A binder for this site on the eukaryotic Protein C10 has to cover a largely helical surface where methionines and other nonpolar side chains lie close to lysines and a glutamate. The chemical problem is to bury the nonpolar groups snugly while leaving the charges with water or a suitable partner. All structures and effects described here come from computational prediction, and real binding may differ.

The target sequence is: MEPKTLTVDEARSAIREVVAAFNEPANLEKMNKARAEAGDDLAKMMQIVVPVALQIQTEVIKKYGFEPDNKGVMAFTMAIKAHSPNDEEISRLEAELKKKFLPQKKN

The starting binder, a nanobody, is: EVKLVESGGGLVQPGGSLRLSCAASGSIFRLYYMGWYRQTPGKQRDLVADIDIDGSTNYGDSVKGRFTISRDNTKNTVYLQMNSLKPEDTAVYYCYGALFPWLDYWGQGTQVTVSS

The two are predicted to dock like this:
Amino acid sequence: MEPKTLTVDEARSAIREVVAAFNEPANLEKMNKARAEAGDDLAKMMQIVVPVALQIQTEVIKKYGFEPDNKGVMAFTMAIKAHSPNDEEISRLEAELKKKFLPQKKN
Amino acid sequence: EVKLVESGGGLVQPGGSLRLSCAASGSIFRLYYMGWYRQTPGKQRDLVADIDIDGSTNYGDSVKGRFTISRDNTKNTVYLQMNSLKPEDTAVYYCYGALFPWLDYWGQGTQVTVSS
């Protein structure tokens, strides 16, 4: 697949939409539940958390020309990261998204 | 914890070659994407090349045909063969790796200098 790039304006718009999608109450609940089930087990995060995150992101990334699958989400992530070093808002929102995928300990 | 450690940078004359290596330690899982970015003083960090777990590659326009990225999934290691080096290739080269979307890591960087 040829690399897809975004302008800085597209990247800002896209990452804002992704963050908003994750913050919708139903999606936030799905993510919180998945992360709690996975705990600090990275294999479970890949099996449980990543598929939920994919579903949440698919409609957004399609609008920007990315395939609605794991490769597409990774390509989208890379297109956003091209701007992170030089855009404070993108960097901040990227850090917020990263937190949703950090392993956490179970009680 | 995952750490990326770069090696292979240095000083080289125009037209010369260098090979960069980056090993990911602390992960029992293969990283989905590995690759290289570079940055010159006062400029943005630019993609040089990346490679996914299946071996699909992507190159920045200014390096196509001169640089080759490859990976060894058994060692979680990525390599960048840099040929026909030019002064404009002078930069700090950063290793990058992503385990899955948004969970990623950066190396500390290695200097490559192309000068007469």
């Amino acid at each position: 697949m040829e690399p897809k790039t975004l302008t800085v304006d597209e990247a800002r718009s896209a990452i804002r939409e992704v963050v908003a999608a994750f913050n919708e109450p139903a999606n936030l609940e799905k993510m919180n539940k998945a992360r709690a089930e996975a705990g600090d087990d990275l294999a479970k995060m890949m099996q449980i958390v990543v598929p939920v995150a994919l579903q949440i992101q698919t409609e957004v990334i399609k609008k920007y020309g990315f395939e609605p699958d794991n490769k597409g989400v990774m390509a989208f992530t890379m297109a956003i990261k091209a701007h992170s070093p030089n855009d404070e808002e993108i960097s901040r929102l990227e850090a917020e998204l990263k937190k949703k995928f950090l392993p956490q300990k179970k009680n | 914890e995952v750490k990326l450690v770069e090696s292979g940078g240095g000083l080289v004359q125009p037209g010369g070659s260098l090979r960069l290596s980056c090993a990911a330690s602390g992960s029992i899982f293969r990283l989905y994407y590995m690759g290289w970015y570079r940055q010159t003083p006062g400029k943005q960090r630019d993609l040089v090349a990346d490679i996914d777990i299946d071996g699909s590659t992507n190159y920045g326009d200014s390096v196509k045909g001169r640089f080759t990225i490859s990976r060894d999934n058994t060692k979680n290691t990525v390599y960048l063969q840099m040929n026909s080096l030019k002064p404009e290739d002078t930069a700090v080269y950063y290793c990058y790796g992503a385990l899955f979307p948004w969970l990623d890591y950066w190396g500390q960087g290695t200097q490559v200098t192309v000068s007469s």

Numbering runs sequentially along each chain, without an antibody scheme. Every replacement is made in the binder, and each variant is built from and compared with the best design so far.

The first variant changes leucine 99 to serine, proline 101 to leucine and aspartate 104 to tyrosine, all in CDR3. These residues originally meet the target's Leu42, its Val73 and Met74, and its Lys81 and Lys98, respectively. The set is predicted to destabilize the complex greatly, and no reliable pose emerges. Nonpolar packing, a backbone restraint and a salt bridge are altered together, so the cause is unresolved.

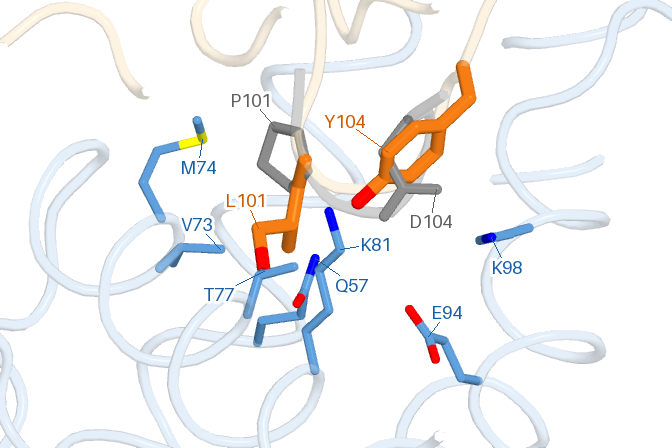
Proline 101 to leucine and aspartate 104 to tyrosine near target Val73, Met74, Lys81 and Lys98, with old side chains gray, new ones orange and target residues blue. Dashes in these pictures mark polar contacts in a single prediction; the text counts only contacts that most of the models share.

Variant 2 combines tyrosine 33 to glutamine in CDR1 with leucine 99 to tryptophan. The tyrosine rests on target Met74 and Met78, and the leucine on target Leu42. These replacements are expected to hurt. The binder's placement becomes uncertain, perhaps because the methionines lose an aromatic partner or because tryptophan is too bulky.

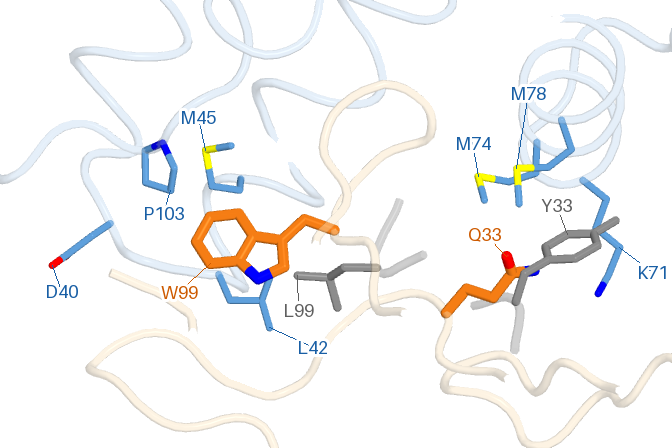
Tyrosine 33 to glutamine and leucine 99 to tryptophan near target Leu42, Met74 and Met78.

Variant 3 takes isoleucine 28 to serine and phenylalanine 100 to alanine. The isoleucine has no lasting contact, whereas the phenylalanine lies against target Met46, Val50 and Phe101. The pair is predicted to stabilize the complex, making this the best design so far. The pose shifts: binder Ser28 grazes target Leu42, and binder Ala100 meets target Met45 and Phe101. Binder Pro101 and Trp102 reach target Thr77 and Val18, respectively, although binder Phe29 loses its contacts. Removing the ring may let CDR3 settle more comfortably, but the serine could also contribute.

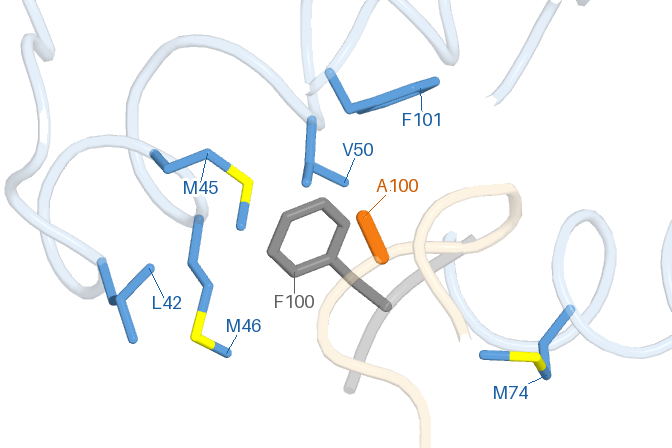
Phenylalanine 100 to alanine near target Met45, Met46, Val50 and Phe101.

In variant 4, the replacements are alanine 98 to leucine and leucine 103 to arginine. The alanine only brushes target Met74, and the leucine contacts target Lys98 and Phe101. A large destabilization is predicted. Binder Leu98 presses on target Met74, while Arg103 meets target Met45 and Phe101 and hydrogen-bonds to the latter's backbone. Contacts with target Thr77, Ala82 and Pro85 are lost elsewhere, suggesting that the larger side chains fit poorly in this setting.

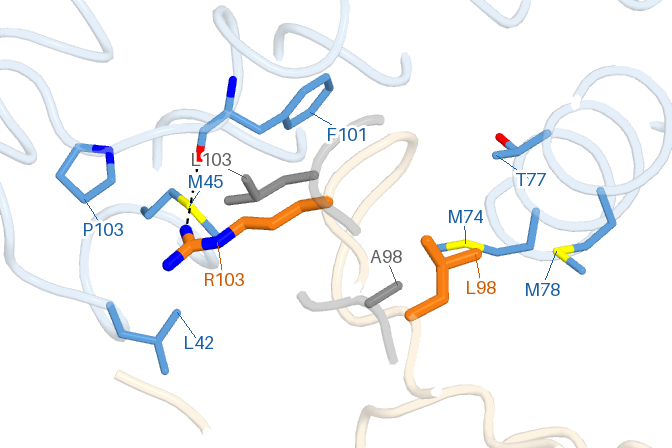
Alanine 98 to leucine and leucine 103 to arginine near target Met45, Met74 and Phe101.

Variant 5 changes asparagine 58 to aspartate in CDR2, proline 101 to threonine and aspartate 104 to lysine. The asparagine skims target Met1, the proline touches target Val73 and Thr77, and the aspartate pairs with target Lys81 and hydrogen-bonds through its backbone to Lys98. The combination is expected to hurt badly and yields no dependable pose. A positive charge beside the target's lysines is one plausible cause, and a looser loop is another.

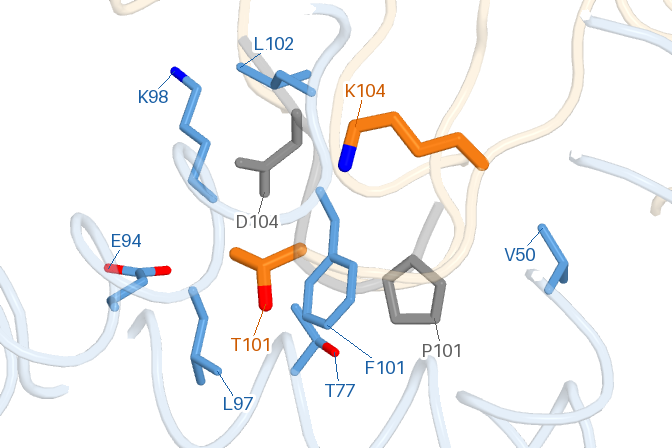
Proline 101 to threonine and aspartate 104 to lysine near target Thr77, Glu94 and Lys98.

Tyrosine 96 to leucine and alanine 100 to serine make up variant 6. The tyrosine lies on target Met78, and the alanine on target Met45 and Phe101. Predicted stability is essentially unchanged, and the variant is not kept. Binder Leu96 preserves the methionine contact, while Ser100 touches its neighbors only lightly. Both positions seem to allow some latitude, unless opposing effects cancel.

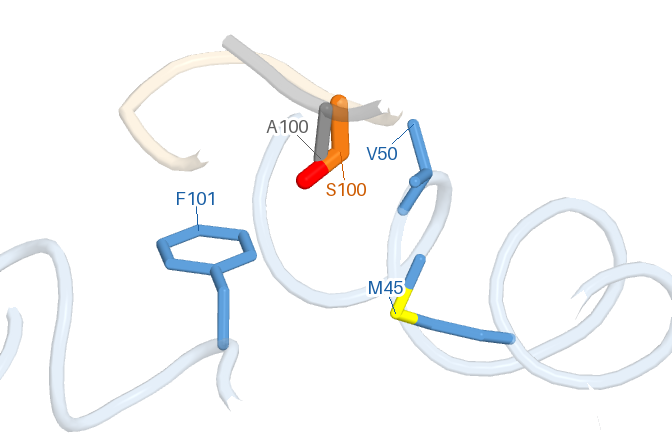
Alanine 100 to serine near target Met45, Val50 and Phe101.

Variant 7 joins tyrosine 32 to proline with alanine 98 to leucine and leucine 103 to arginine. The tyrosine, in CDR1, has no persistent contact at this stage; the alanine brushes target Met74, and the leucine meets target Lys98 and Phe101. Together they are expected to help, and all three are carried forward. In a shifted pose, binder Pro32 touches target Met74, Leu98 spans target Met74, Thr77 and Met78, and Arg103 hydrogen-bonds to the backbone of target Phe101. Binder Phe29 regains target Leu42, Ala43 and Met46. Only the proline distinguishes this variant from variant 4, so it makes the difference in this combination, possibly by reshaping CDR1 or making room for Leu98.

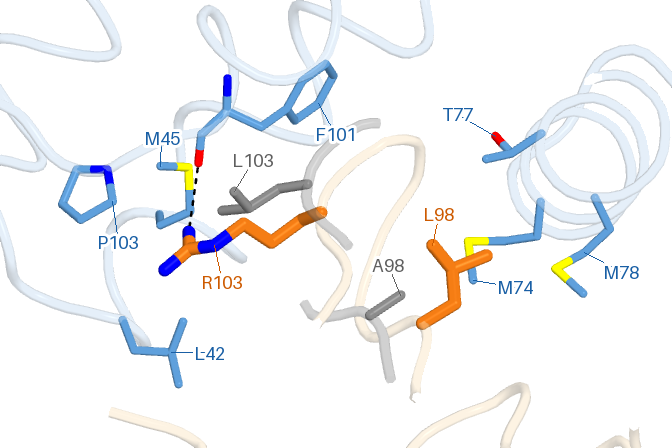
Alanine 98 to leucine and leucine 103 to arginine near target Met74, Thr77, Met78 and Phe101.

Variant 8 introduces leucine 98 to valine and proline 101 to isoleucine. The leucine covers target Met74, Thr77 and Met78, and the proline sits on target Val73 and Met74. The complex is predicted to be much less stable. Binder Val98 reaches only target Met74, and Ile101 lies against target Leu54, Val73 and Thr77. Both new residues are nonpolar, so reach and loop shape probably matter beyond hydrophobicity.

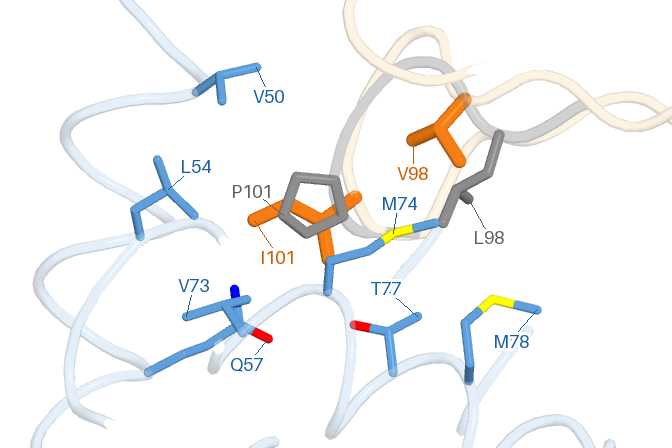
Leucine 98 to valine and proline 101 to isoleucine near target Leu54, Val73, Met74 and Thr77.

Variant 9 pairs leucine 99 to isoleucine with tryptophan 102 to threonine. The leucine touches target Leu42 and Met46. The tryptophan hydrogen-bonds to target Gln57 and nestles among target Phe76, Thr77, Ile80, Glu94, Leu97, Lys98 and Phe101. This variant is expected to hurt severely, and its pose cannot be assigned with confidence. Threonine would leave much of that pocket empty, although the isoleucine may share responsibility.

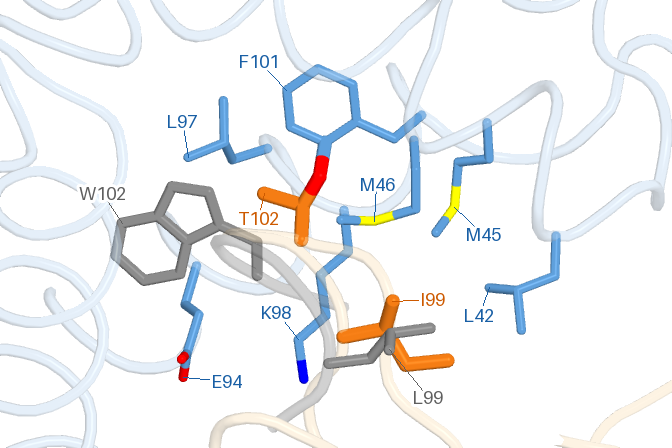
Leucine 99 to isoleucine and tryptophan 102 to threonine near target Leu42, Met46, Leu97 and Phe101.

In variant 10, phenylalanine 29 to isoleucine accompanies tryptophan 102 to lysine. The phenylalanine covers target Leu42, Ala43 and Met46, and the tryptophan occupies the pocket just described. The prediction is a strongly destabilized complex with no settled pose. Lysine is long but lacks a flat ring, and burying its charge would probably be costly.

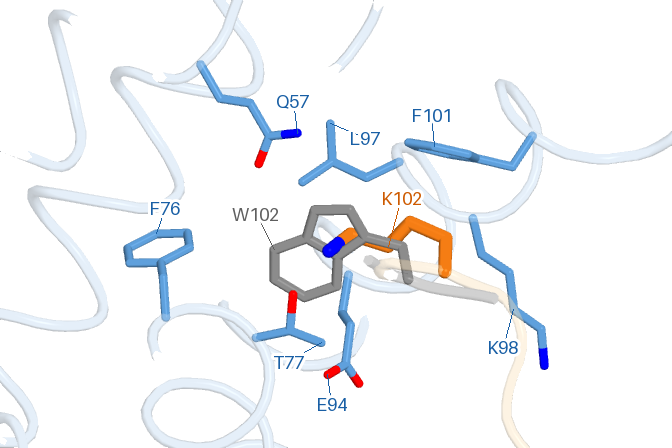
Tryptophan 102 to lysine near target Gln57, Phe76, Leu97 and Phe101.

Variant 11 changes leucine 31 to phenylalanine in CDR1 and aspartate 52 to serine in CDR2. Neither original residue holds a steady contact with the target. The pair is predicted to stabilize the complex greatly, and this becomes the best design so far. The new residues also stay off the target. Elsewhere, binder Tyr33 gains target Ala75, binder Pro101 gains target Val50, and binder Asp54 forms a salt bridge with target Lys71. Binder Asp104 also no longer crowds the like-charged target Glu94. An indirect effect on the loops is plausible, but the contacts do not show which replacement is responsible.

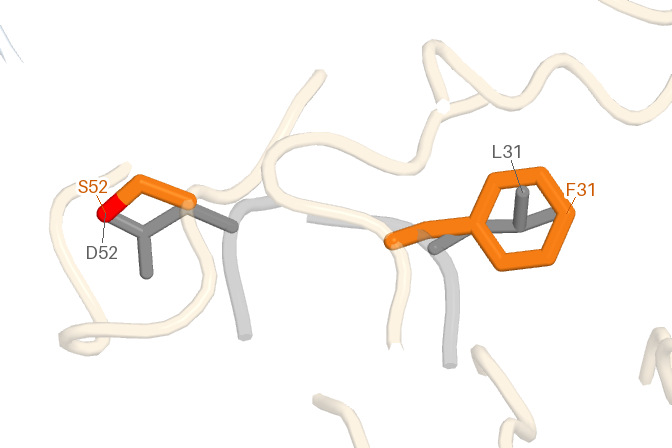
Leucine 31 to phenylalanine and aspartate 52 to serine, with no target residue close enough to be drawn.

Variant 12 tests phenylalanine 29 to leucine and leucine 99 to arginine. Both original residues touch target Leu42, and the phenylalanine extends to target Ala43 and Met46. The replacements are expected to hurt considerably. Binder Leu29 retains only target Leu42, while Arg99 merely grazes target Leu42 and Met46. This nonpolar patch probably suffers from thinner coverage, a nearby charge, or both.

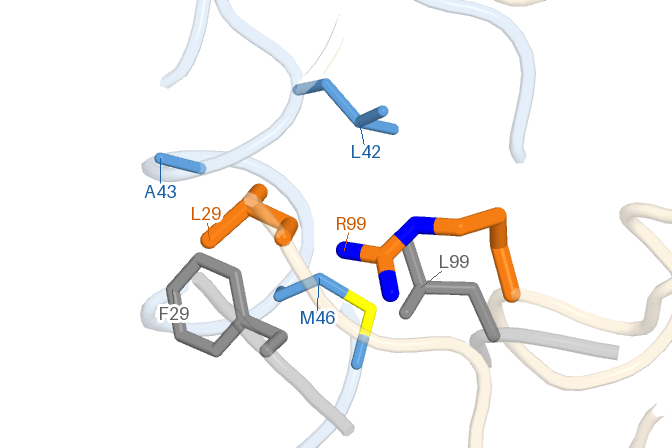
Phenylalanine 29 to leucine and leucine 99 to arginine near target Leu42, Ala43 and Met46.

Phenylalanine 29 to isoleucine and proline 101 to asparagine form variant 13. The phenylalanine covers the same patch, and the proline contacts target Val50, Val73, Met74 and Phe101. Marked destabilization of the complex is predicted. Binder Ile29 misses target Met46, and Asn101 hydrogen-bonds to target Gln57 and Thr77 but leaves Val50 and Met74. The added hydrogen bonds apparently fail to repay the lost packing or rigidity.

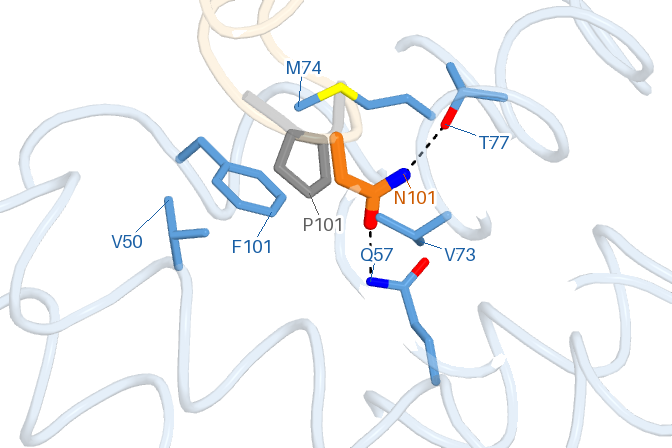
Proline 101 to asparagine near target Gln57, Val73, Thr77 and Phe101.

Variant 14 changes leucine 98 to alanine, proline 101 to alanine and arginine 103 to leucine. The leucine and proline flank target Met74, while the arginine meets target Met45 and bonds to the backbone of target Phe101. These changes are expected to hurt substantially. Binder Ala98 hardly reaches target Met74, Ala101 keeps only target Val73, and Leu103 packs without the hydrogen bond. The center of the interface is probably underfilled.

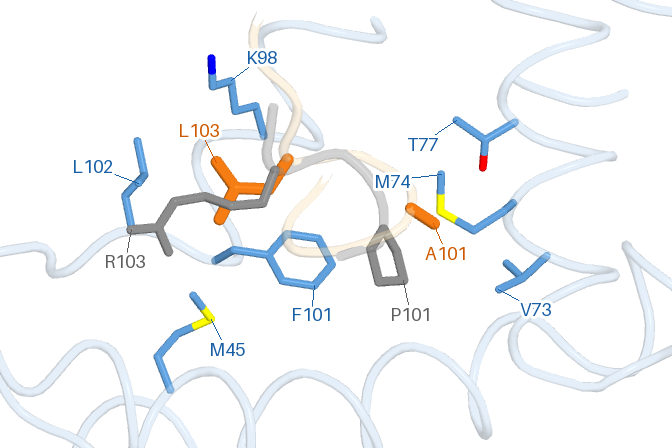
Proline 101 to alanine and arginine 103 to leucine near target Met45, Val73, Lys98 and Phe101.

Variant 15 combines tryptophan 102 to tyrosine with arginine 103 to methionine. The old residues hydrogen-bond to target Gln57 and the target Phe101 backbone, respectively. The pair is predicted to destabilize the complex sharply. Both bonds disappear, and binder Tyr102 no longer reaches target Phe76 or Ile80. A smaller aromatic ring may be insufficient for this pocket, though the arginine's loss could also count.

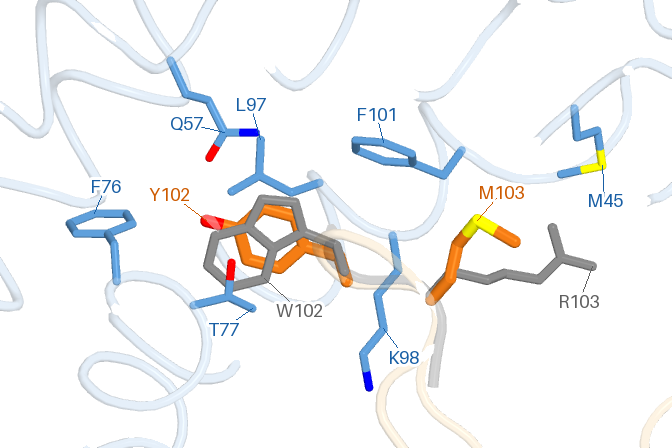
Tryptophan 102 to tyrosine and arginine 103 to methionine near target Gln57, Phe76 and Phe101.

Variant 16 takes serine 27 to isoleucine, phenylalanine 29 to valine and tyrosine 96 to arginine. The serine skims target Leu42, the phenylalanine covers target Leu42, Ala43 and Met46, and the tyrosine rests on target Met78 and Lys81. The set is expected to hurt greatly. Binder Ile27 takes up target Leu42 as Val29 loses it, and Arg96 sits near target Lys81. Charge repulsion and reduced aromatic packing are both likely contributors.

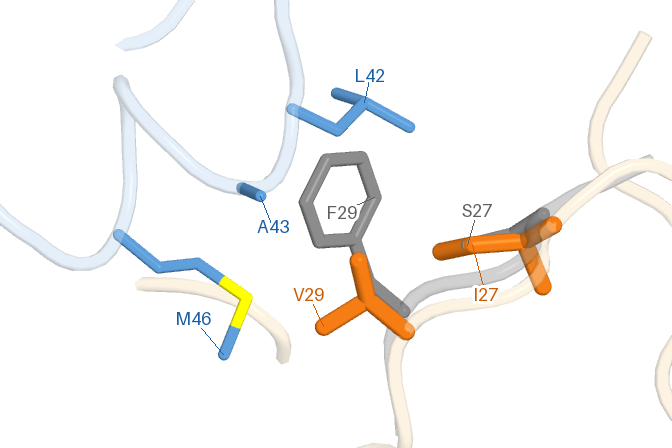
Serine 27 to isoleucine and phenylalanine 29 to valine near target Leu42, Ala43 and Met46, with the old binder laid onto the new pose.

The best design overall is variant 11, which has a confidently modeled interface and is predicted to form a far more stable complex than the starting nanobody. It carries Ser28, Phe31, Pro32, Ser52, Leu98, Ala100 and Arg103.

Its sequence is: EVKLVESGGGLVQPGGSLRLSCAASGSSFRFPYMGWYRQTPGKQRDLVADISIDGSTNYGDSVKGRFTISRDNTKNTVYLQMNSLKPEDTAVYYCYGLLAPWRDYWGQGTQVTVSS

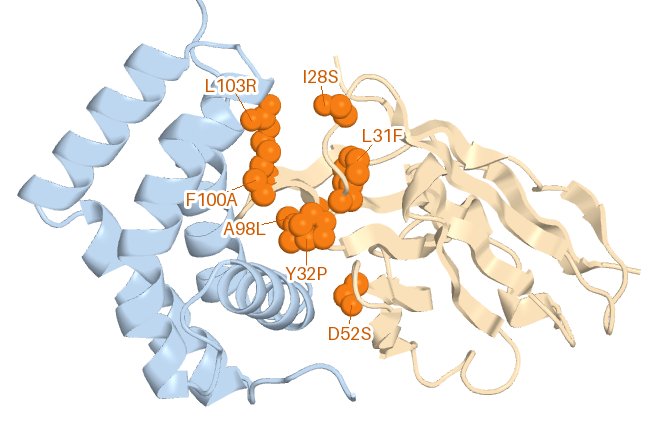
The whole final complex, with the target pale blue, the binder pale orange and side chains that differ from the start shown as orange spheres.

The predictions favor a binder whose CDR3 fits closely into the target's nonpolar surface. Binder position 102 is best served by tryptophan, which fills the pocket around target Phe76, Ile80 and Leu97 and bonds to target Gln57. Beside it, the favored loop has proline at 101, a small residue at 100 and leucine at 99. Leucine at 98 and arginine at 103 are favored when accompanied by proline at 32. Binder Phe29 covers target Leu42, Ala43 and Met46, while binder Tyr33 and Tyr96 lie against target Met78. Binder Asp54 and Asp104 complement target Lys71 and Lys98, and the noncontacting binder pair Phe31 and Ser52 is also worth retaining.

The predictions disfavor variants that replace binder Trp102 or Pro101, shrink Phe29, or put positive charge near the target's lysines at binder position 96 or 104 or on its nonpolar patch at binder position 99. Because the replacements are made in groups, these preferences are firmer for the combinations than for any single residue.